Researcher: The surface in question is a patch of loops, edged by strands and short stretches of helix, on a target listed as a bacterial UDP-glucose 4-epimerase.

The target sequence is: MKVTATESCKALIELLKSKHGDLMFHQSGGCCDGSSPMCYPLGEFKVGGQDVLIGELVGCPFYMGKAQHTLWQHTDLTIDVVDGRGASFSLEIPEGKRFIVRSEVCAV

The starting minibinder, 68 residues long, is: PPDEFFEEYGLEDKFKKYLRRTGGDVTLDELIKAMLRFLDTNGVNDPDFLRDAIEFAKEIYEKWKKKQ

Predicted structure:
Amino acid sequence: MKVTATESCKALIELLKSKHGDLMFHQSGGCCDGSSPMCYPLGEFKVGGQDVLIGELVGCPFYMGKAQHTLWQHTDLTIDVVDGRGASFSLEIPEGKRFIVRSEVCAV
Amino acid sequence: PPDEFFEEYGLEDKFKKYLRRTGGDVTLDELIKAMLRFLDTNGVNDPDFLRDAIEFAKEIYEKWKKKQ
């Protein structure tokens, strides 16, 4: 399993790093509900034994829940960004943006 | 007690940061949805705790609105 970011996603991550310092990402929830990665300042989200480090985006660690990793371990994830805020504590929300995940395996 | 559990998850601090970071351009419903999403990510599904957390979010939101 690999995780990568689009160029627009990388640009947003650089902006967030400039505002908040080092960042981290956590992917939770299933792909059926339009699950999106959450972005927090490094250390603000408690990474536990139920989390797996699957890679980095722009030098920021990307974690996934163990159950979700088991389901998605045979696919690659591409993290993109779209306009339009969601309702979450994620750092991109105040920027009017929302991270999304693209996967060939995500099905309804 | 609910206050100790809220402190373990840092809910008050998260609400205050969320309101500050958004410049207060959020509704109470958005704050509650953000909190519920965070709690769900942490495996919190006890209905009584969720009810108490919602009331806590309302309290923080109202205090913040009064300062505007």

Modeller: Every structure and binding effect here is computed and would need confirming by experiment.

Researcher: What does F38W do in the binder's third helix?

Modeller: The starting design has no reliable placement on the target, so Phe38 has no assignable partners. The mutant ranks about the same and is equally hard to place. The start remains the running best.

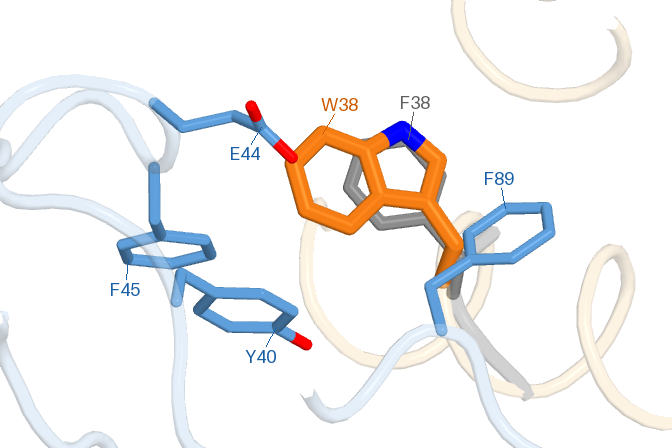
F38W near target Tyr40, Glu44, Phe45 and Phe89, with the old side chain gray, the new one orange and target residues blue. Dashes in these pictures mark polar contacts in a single prediction; some don't hold up in repeat predictions, and the text doesn't count them.

Researcher: And R21N, in the second helix?

Modeller: Arg21's partners are likewise unknown. The mutant ranks worse, with no trustworthy pose to explain why.

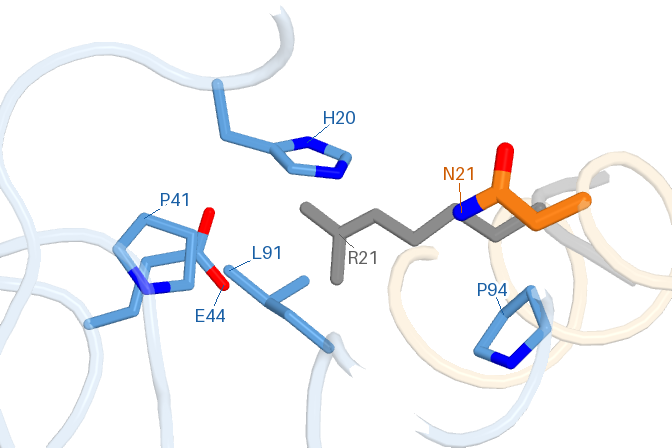
R21N beside target His20, Pro41, Glu44, Leu91 and Pro94.

Researcher: What about Y18N/R37Q, one swap in each of those helices?

Modeller: Neither Tyr18 nor Arg37 has defined contacts. Predicted affinity is lower, the placement stays uncertain, and either swap could be responsible.

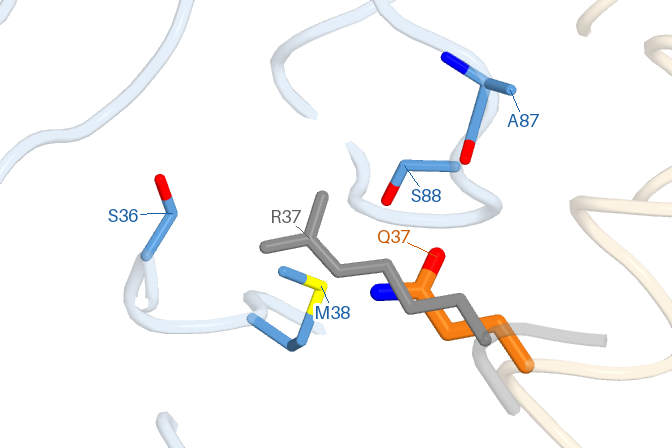
R37Q near target Ser36, Met38, Ala87 and Ser88.

Researcher: How does Y18H fare?

Modeller: It replaces the same unplaced tyrosine and ranks better, becoming the running best. The binder now has a credible pose, with His18 against target Phe89. A smaller ring may fit more easily there.

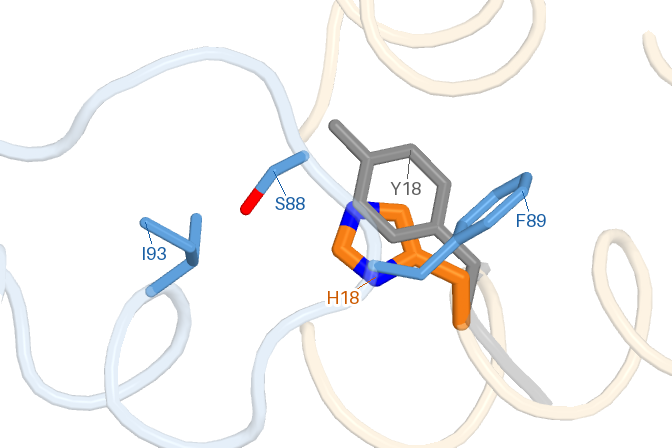
Y18H beside target Ser88, Phe89 and Ile93.

Researcher: What happens with A34L in the third helix?

Modeller: Ala34 nestles against target Ser88 and Phe89. The modelled interaction gets much weaker, and the defined pose is lost. Leucine probably needs more room than this close approach allows.

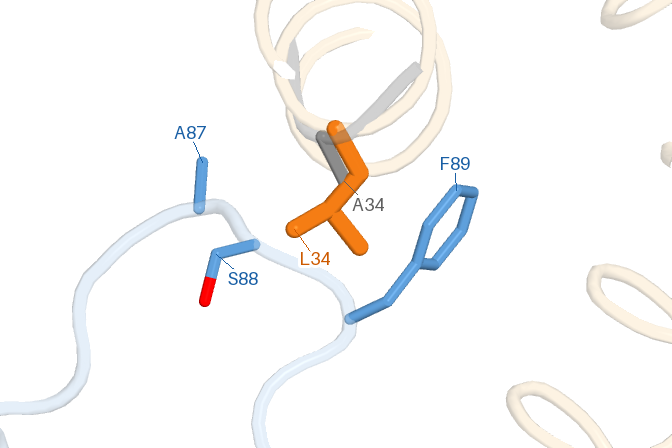
A34L laid onto the earlier design's pose, near target Ala87, Ser88 and Phe89.

Researcher: And R37K/F38W, further along that helix?

Modeller: Arg37 touches target Met38, while Phe38 meets target Phe45 and Phe89. Predicted affinity is higher, so both swaps carry forward. Lys37 touches target Ser28 and Met38, forms a salt bridge with Asp33 and hydrogen-bonds to the Gly34 backbone. Trp38 keeps both phenylalanines and adds target Tyr40. Binder Lys14, Asp40 and Thr41 also gain target Glu44, Cys31 and His26, respectively. Charge pairing and a broader ring may both contribute, but neither swap is isolated in this background.

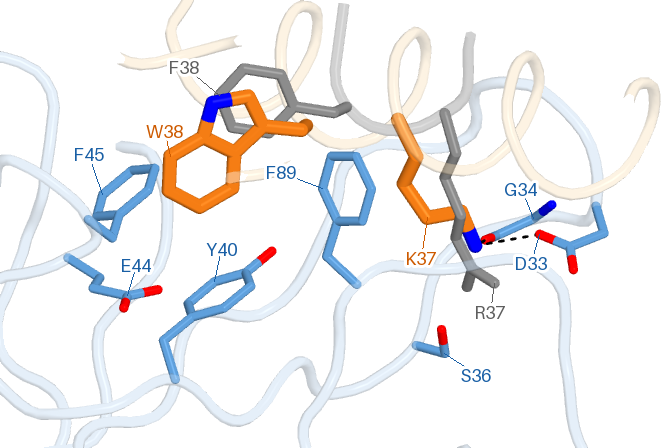
R37K/F38W with target residues including Asp33, Gly34, Tyr40, Phe45 and Phe89.

Researcher: What does K14Q do in the second helix?

Modeller: Lys14 has that salt bridge to target Glu44 and touches Phe89. The mutant ranks better and becomes the running best. Gln14 rests against both, hydrogen-bonding to Glu44, and binder Arg21 gains target Pro41. A neutral amide seems sufficient, perhaps because Arg21 also pairs with Glu44's charge.

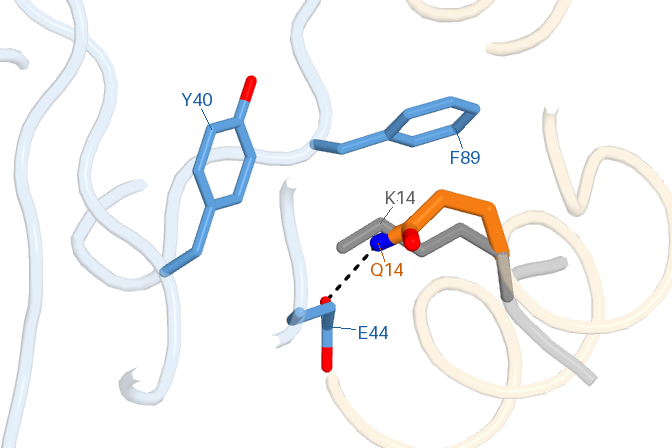
K14Q beside target Tyr40, Glu44 and Phe89.

Researcher: How about H18F/A34L?

Modeller: His18 hydrogen-bonds to the target's Ser88 backbone and touches Phe89, and Ala34 lies against both. The pair is expected to hurt badly, and no dependable pose remains. Phenylalanine cannot make that hydrogen bond, but A34L alone was enough for a similar setback.

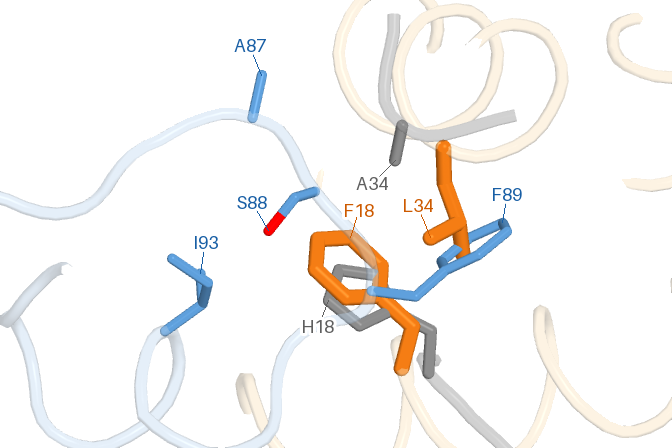
H18F/A34L laid onto the earlier design's pose, near target Ala87, Ser88, Phe89 and Ile93.

Researcher: And H18Y, restoring the original residue?

Modeller: His18 starts with those same Ser88 and Phe89 contacts. The modelled interaction gets weaker. Tyr18 still meets Phe89 but lacks the backbone bond, and binder Lys37 loses a hydrogen bond to target Ser36. Histidine's compact, polar ring appears the better fit.

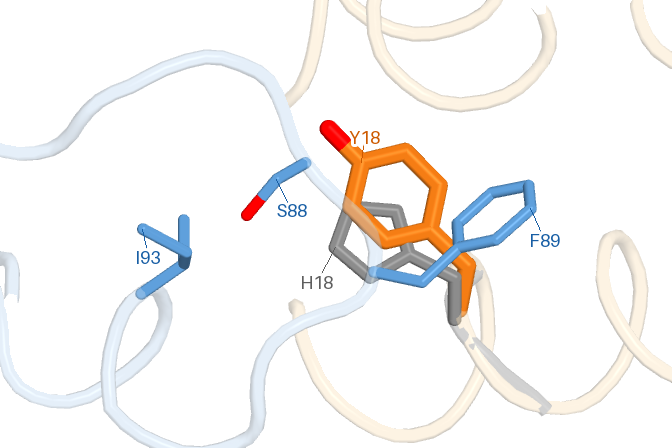
H18Y beside target Ser88, Phe89 and Ile93.

Researcher: What about D48N in the fourth helix?

Modeller: Asp48 makes no lasting contact with the target. Predicted affinity is essentially unchanged, and the swap is not kept. Asn48 also stays off the interface, which may explain the indifference.

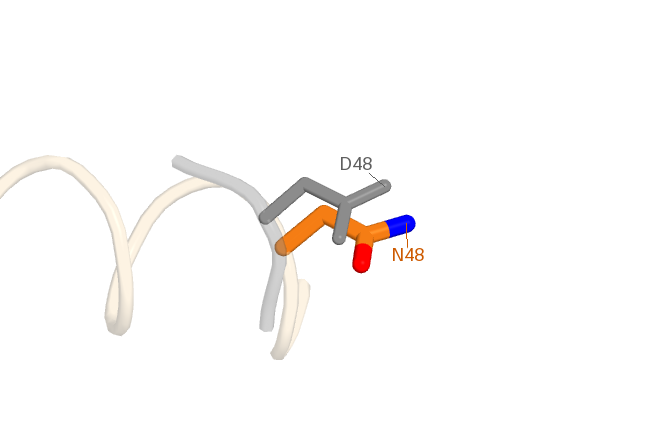
D48N, with no target residue close enough to draw.

Researcher: What comes of R21N/A34L?

Modeller: Arg21 lies along target Pro41 and Leu91 and forms a salt bridge with Glu44, while Ala34 meets Ser88 and Phe89. This mutant ranks far worse and cannot be placed reliably. Each swap was unfavorable alone earlier, so crowding and a lost charge pair may both matter.

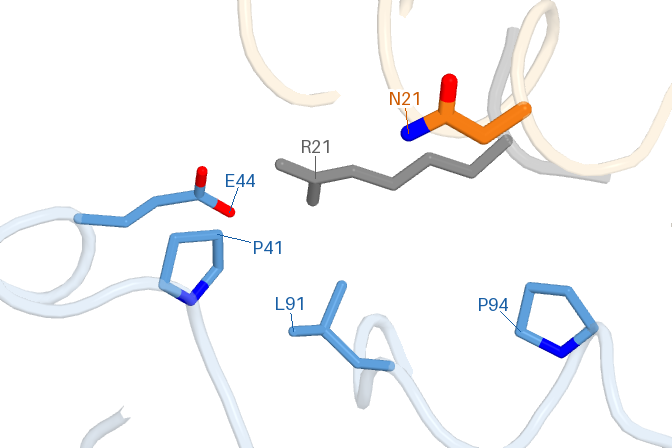
R21N laid onto the earlier design's pose, near target Pro41, Glu44, Leu91 and Pro94.

Researcher: And R21F/D40E?

Modeller: Arg21 has the partners just described, and Asp40, in the third helix, touches target Cys31. Predicted affinity is much lower. Phe21 meets target His20, Leu91 and Pro94, without the salt bridge. Glu40 touches target Gly29 and Cys31 and hydrogen-bonds to their backbones, while binder Lys37 loses its bond to Ser36. Losing arginine's charge may outweigh the new contacts, though the swaps cannot be separated.

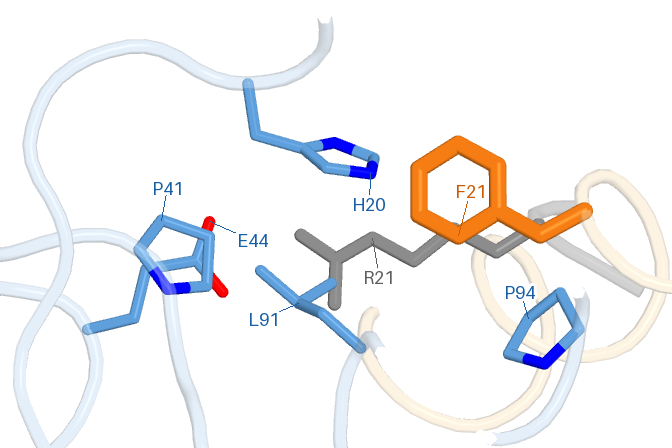
R21F beside target His20, Pro41, Glu44, Leu91 and Pro94.

Researcher: What does P47I/F49V do in the fourth helix?

Modeller: Neither Pro47 nor Phe49 consistently touches the target. The modelled interaction gets much stronger, making this the running best. The new residues stay off the interface too, but binder Leu31 and Met35 now reach target Phe89. Binder Phe15 slips away from that ring, and Lys37 loses its Ser36 bond, which therefore looks dispensable. The helices may settle differently, though the contacts don't establish how, or through which swap.

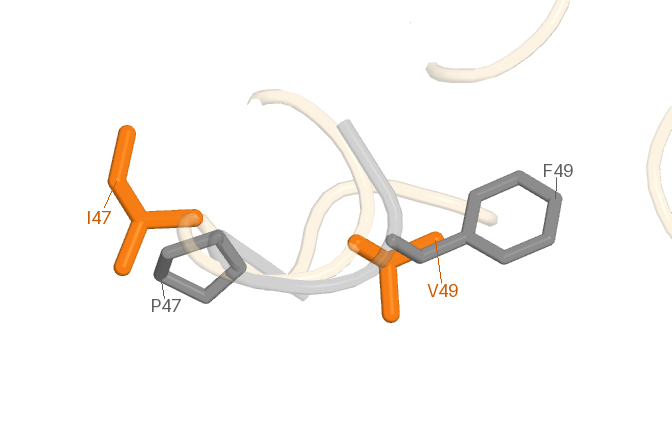
P47I/F49V, with the old binder laid onto the new pose and no target residue close enough to draw.

Researcher: And I60T in the same helix?

Modeller: Ile60 also has no regular target partner. The mutant ranks far worse. Thr60 gains none, while binder Leu31 loses target Phe89 and Leu36 loses target Cys32. A smaller, polar side chain may disturb the internal packing that supports the third helix.

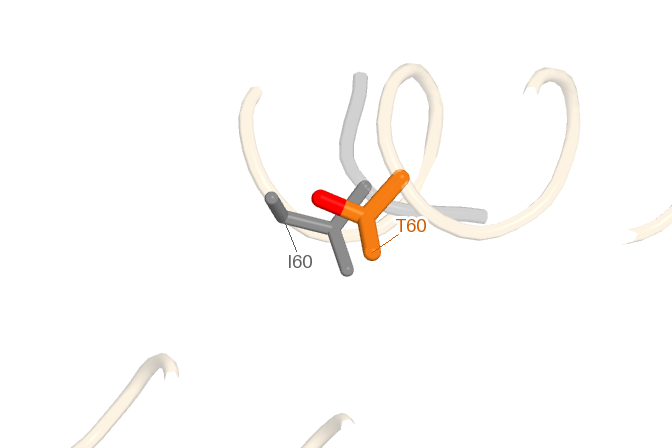
I60T, with the old binder laid onto the new pose and no target residue near enough to show.

Researcher: How does F15M/N42Q fare?

Modeller: Phe15, in the second helix, only grazes target Phe89, and Asn42, in the third, rests on target Phe45. The pair is expected to hurt. Met15 engages Phe89 and Gln42 keeps Phe45, but binder Gln14, Arg21 and Leu31 lose their packing against Glu44, Pro41 and Phe89, respectively. A local gain seems to cost fit elsewhere.

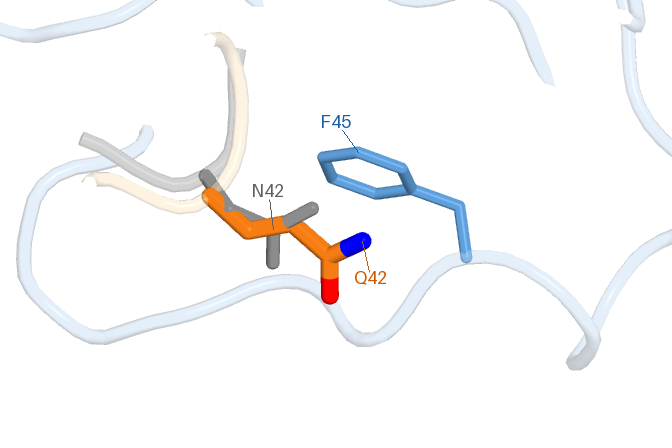
N42Q beside target Phe45.

Researcher: What about D29R in the third helix?

Modeller: Asp29 has no persistent target contact. The ranking hardly moves, and the running best stands. Arg29 finds no partner either, so the charge here probably matters little.

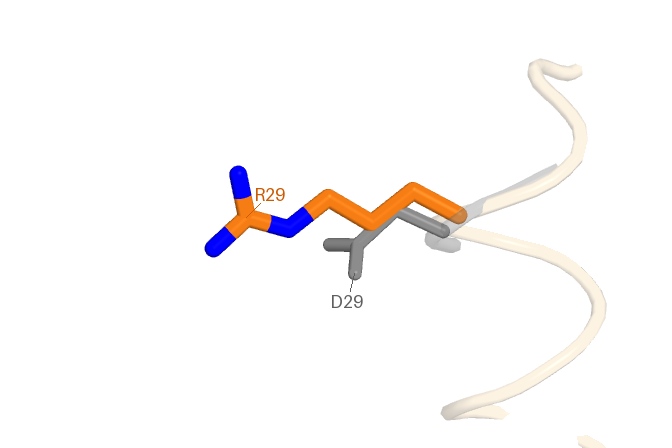
D29R, with no target residue close enough to draw.

Researcher: And its neighbor, E30D?

Modeller: Glu30 forms a salt bridge with target Arg85 and touches Ala87. Predicted affinity is far lower. Asp30 keeps Ala87 but loses the bridge, and binder Leu31 and Met35 leave Phe89 as Phe15 returns to it. Aspartate has the same charge but is one carbon shorter, probably too short to reach.

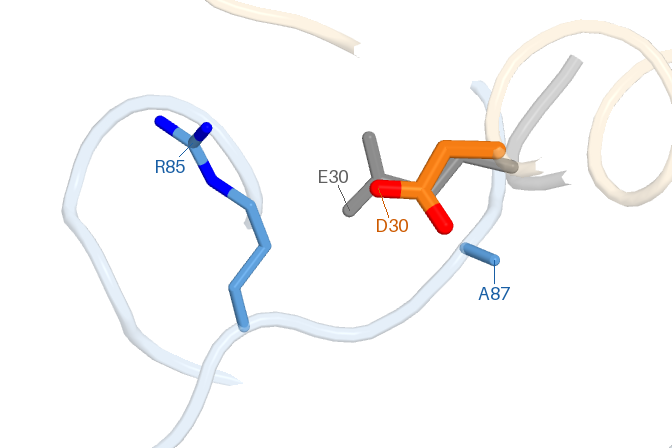
E30D beside target Arg85 and Ala87.

Researcher: Which design is best overall?

Modeller: The one carrying K14Q/Y18H/R37K/F38W/P47I/F49V. It ranks far better than the start and has a confidently predicted interface.

Its sequence is: PPDEFFEEYGLEDQFKKHLRRTGGDVTLDELIKAMLKWLDTNGVNDIDVLRDAIEFAKEIYEKWKKKQ

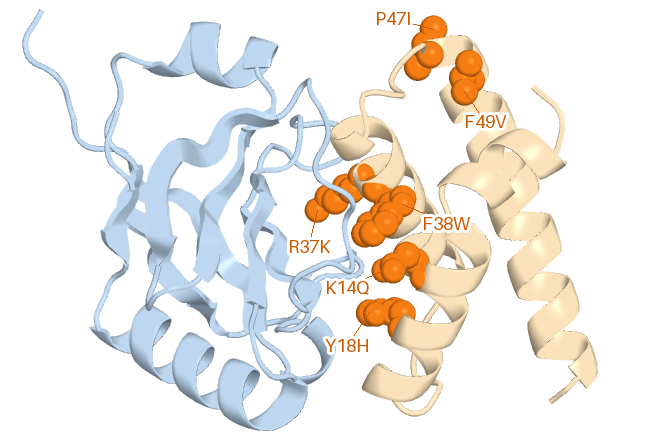
The whole final complex, with the target pale blue, the binder pale orange and side chains that differ from the start as orange spheres.

Researcher: So what does this target want from a binder?

Modeller: The predictions favor two helices enclosing target Phe89, using binder Gln14, His18, Leu31, Ala34, Met35 and Trp38. They prefer a compact polar ring at 18 and a small side chain at 34, and accommodate a broad aromatic at 38 that also reaches target Tyr40 and Phe45.

Around that center, they favor polar groups with suitable reach: binder Gln14, Lys17 and Arg21 for target Glu44, binder Asp25 and Glu30 for target Arg85, and binder Lys37 for target Asp33. Binder Asp40 hydrogen-bonds to the target backbone at Gly30 and Cys31. Away from the interface, they favor Ile47 and Val49 together, and a hydrophobic Ile60.

The changes to avoid, on these predictions, are bulk at 34, tyrosine at 18, replacing Arg21, shortening Glu30 and putting a polar threonine at 60.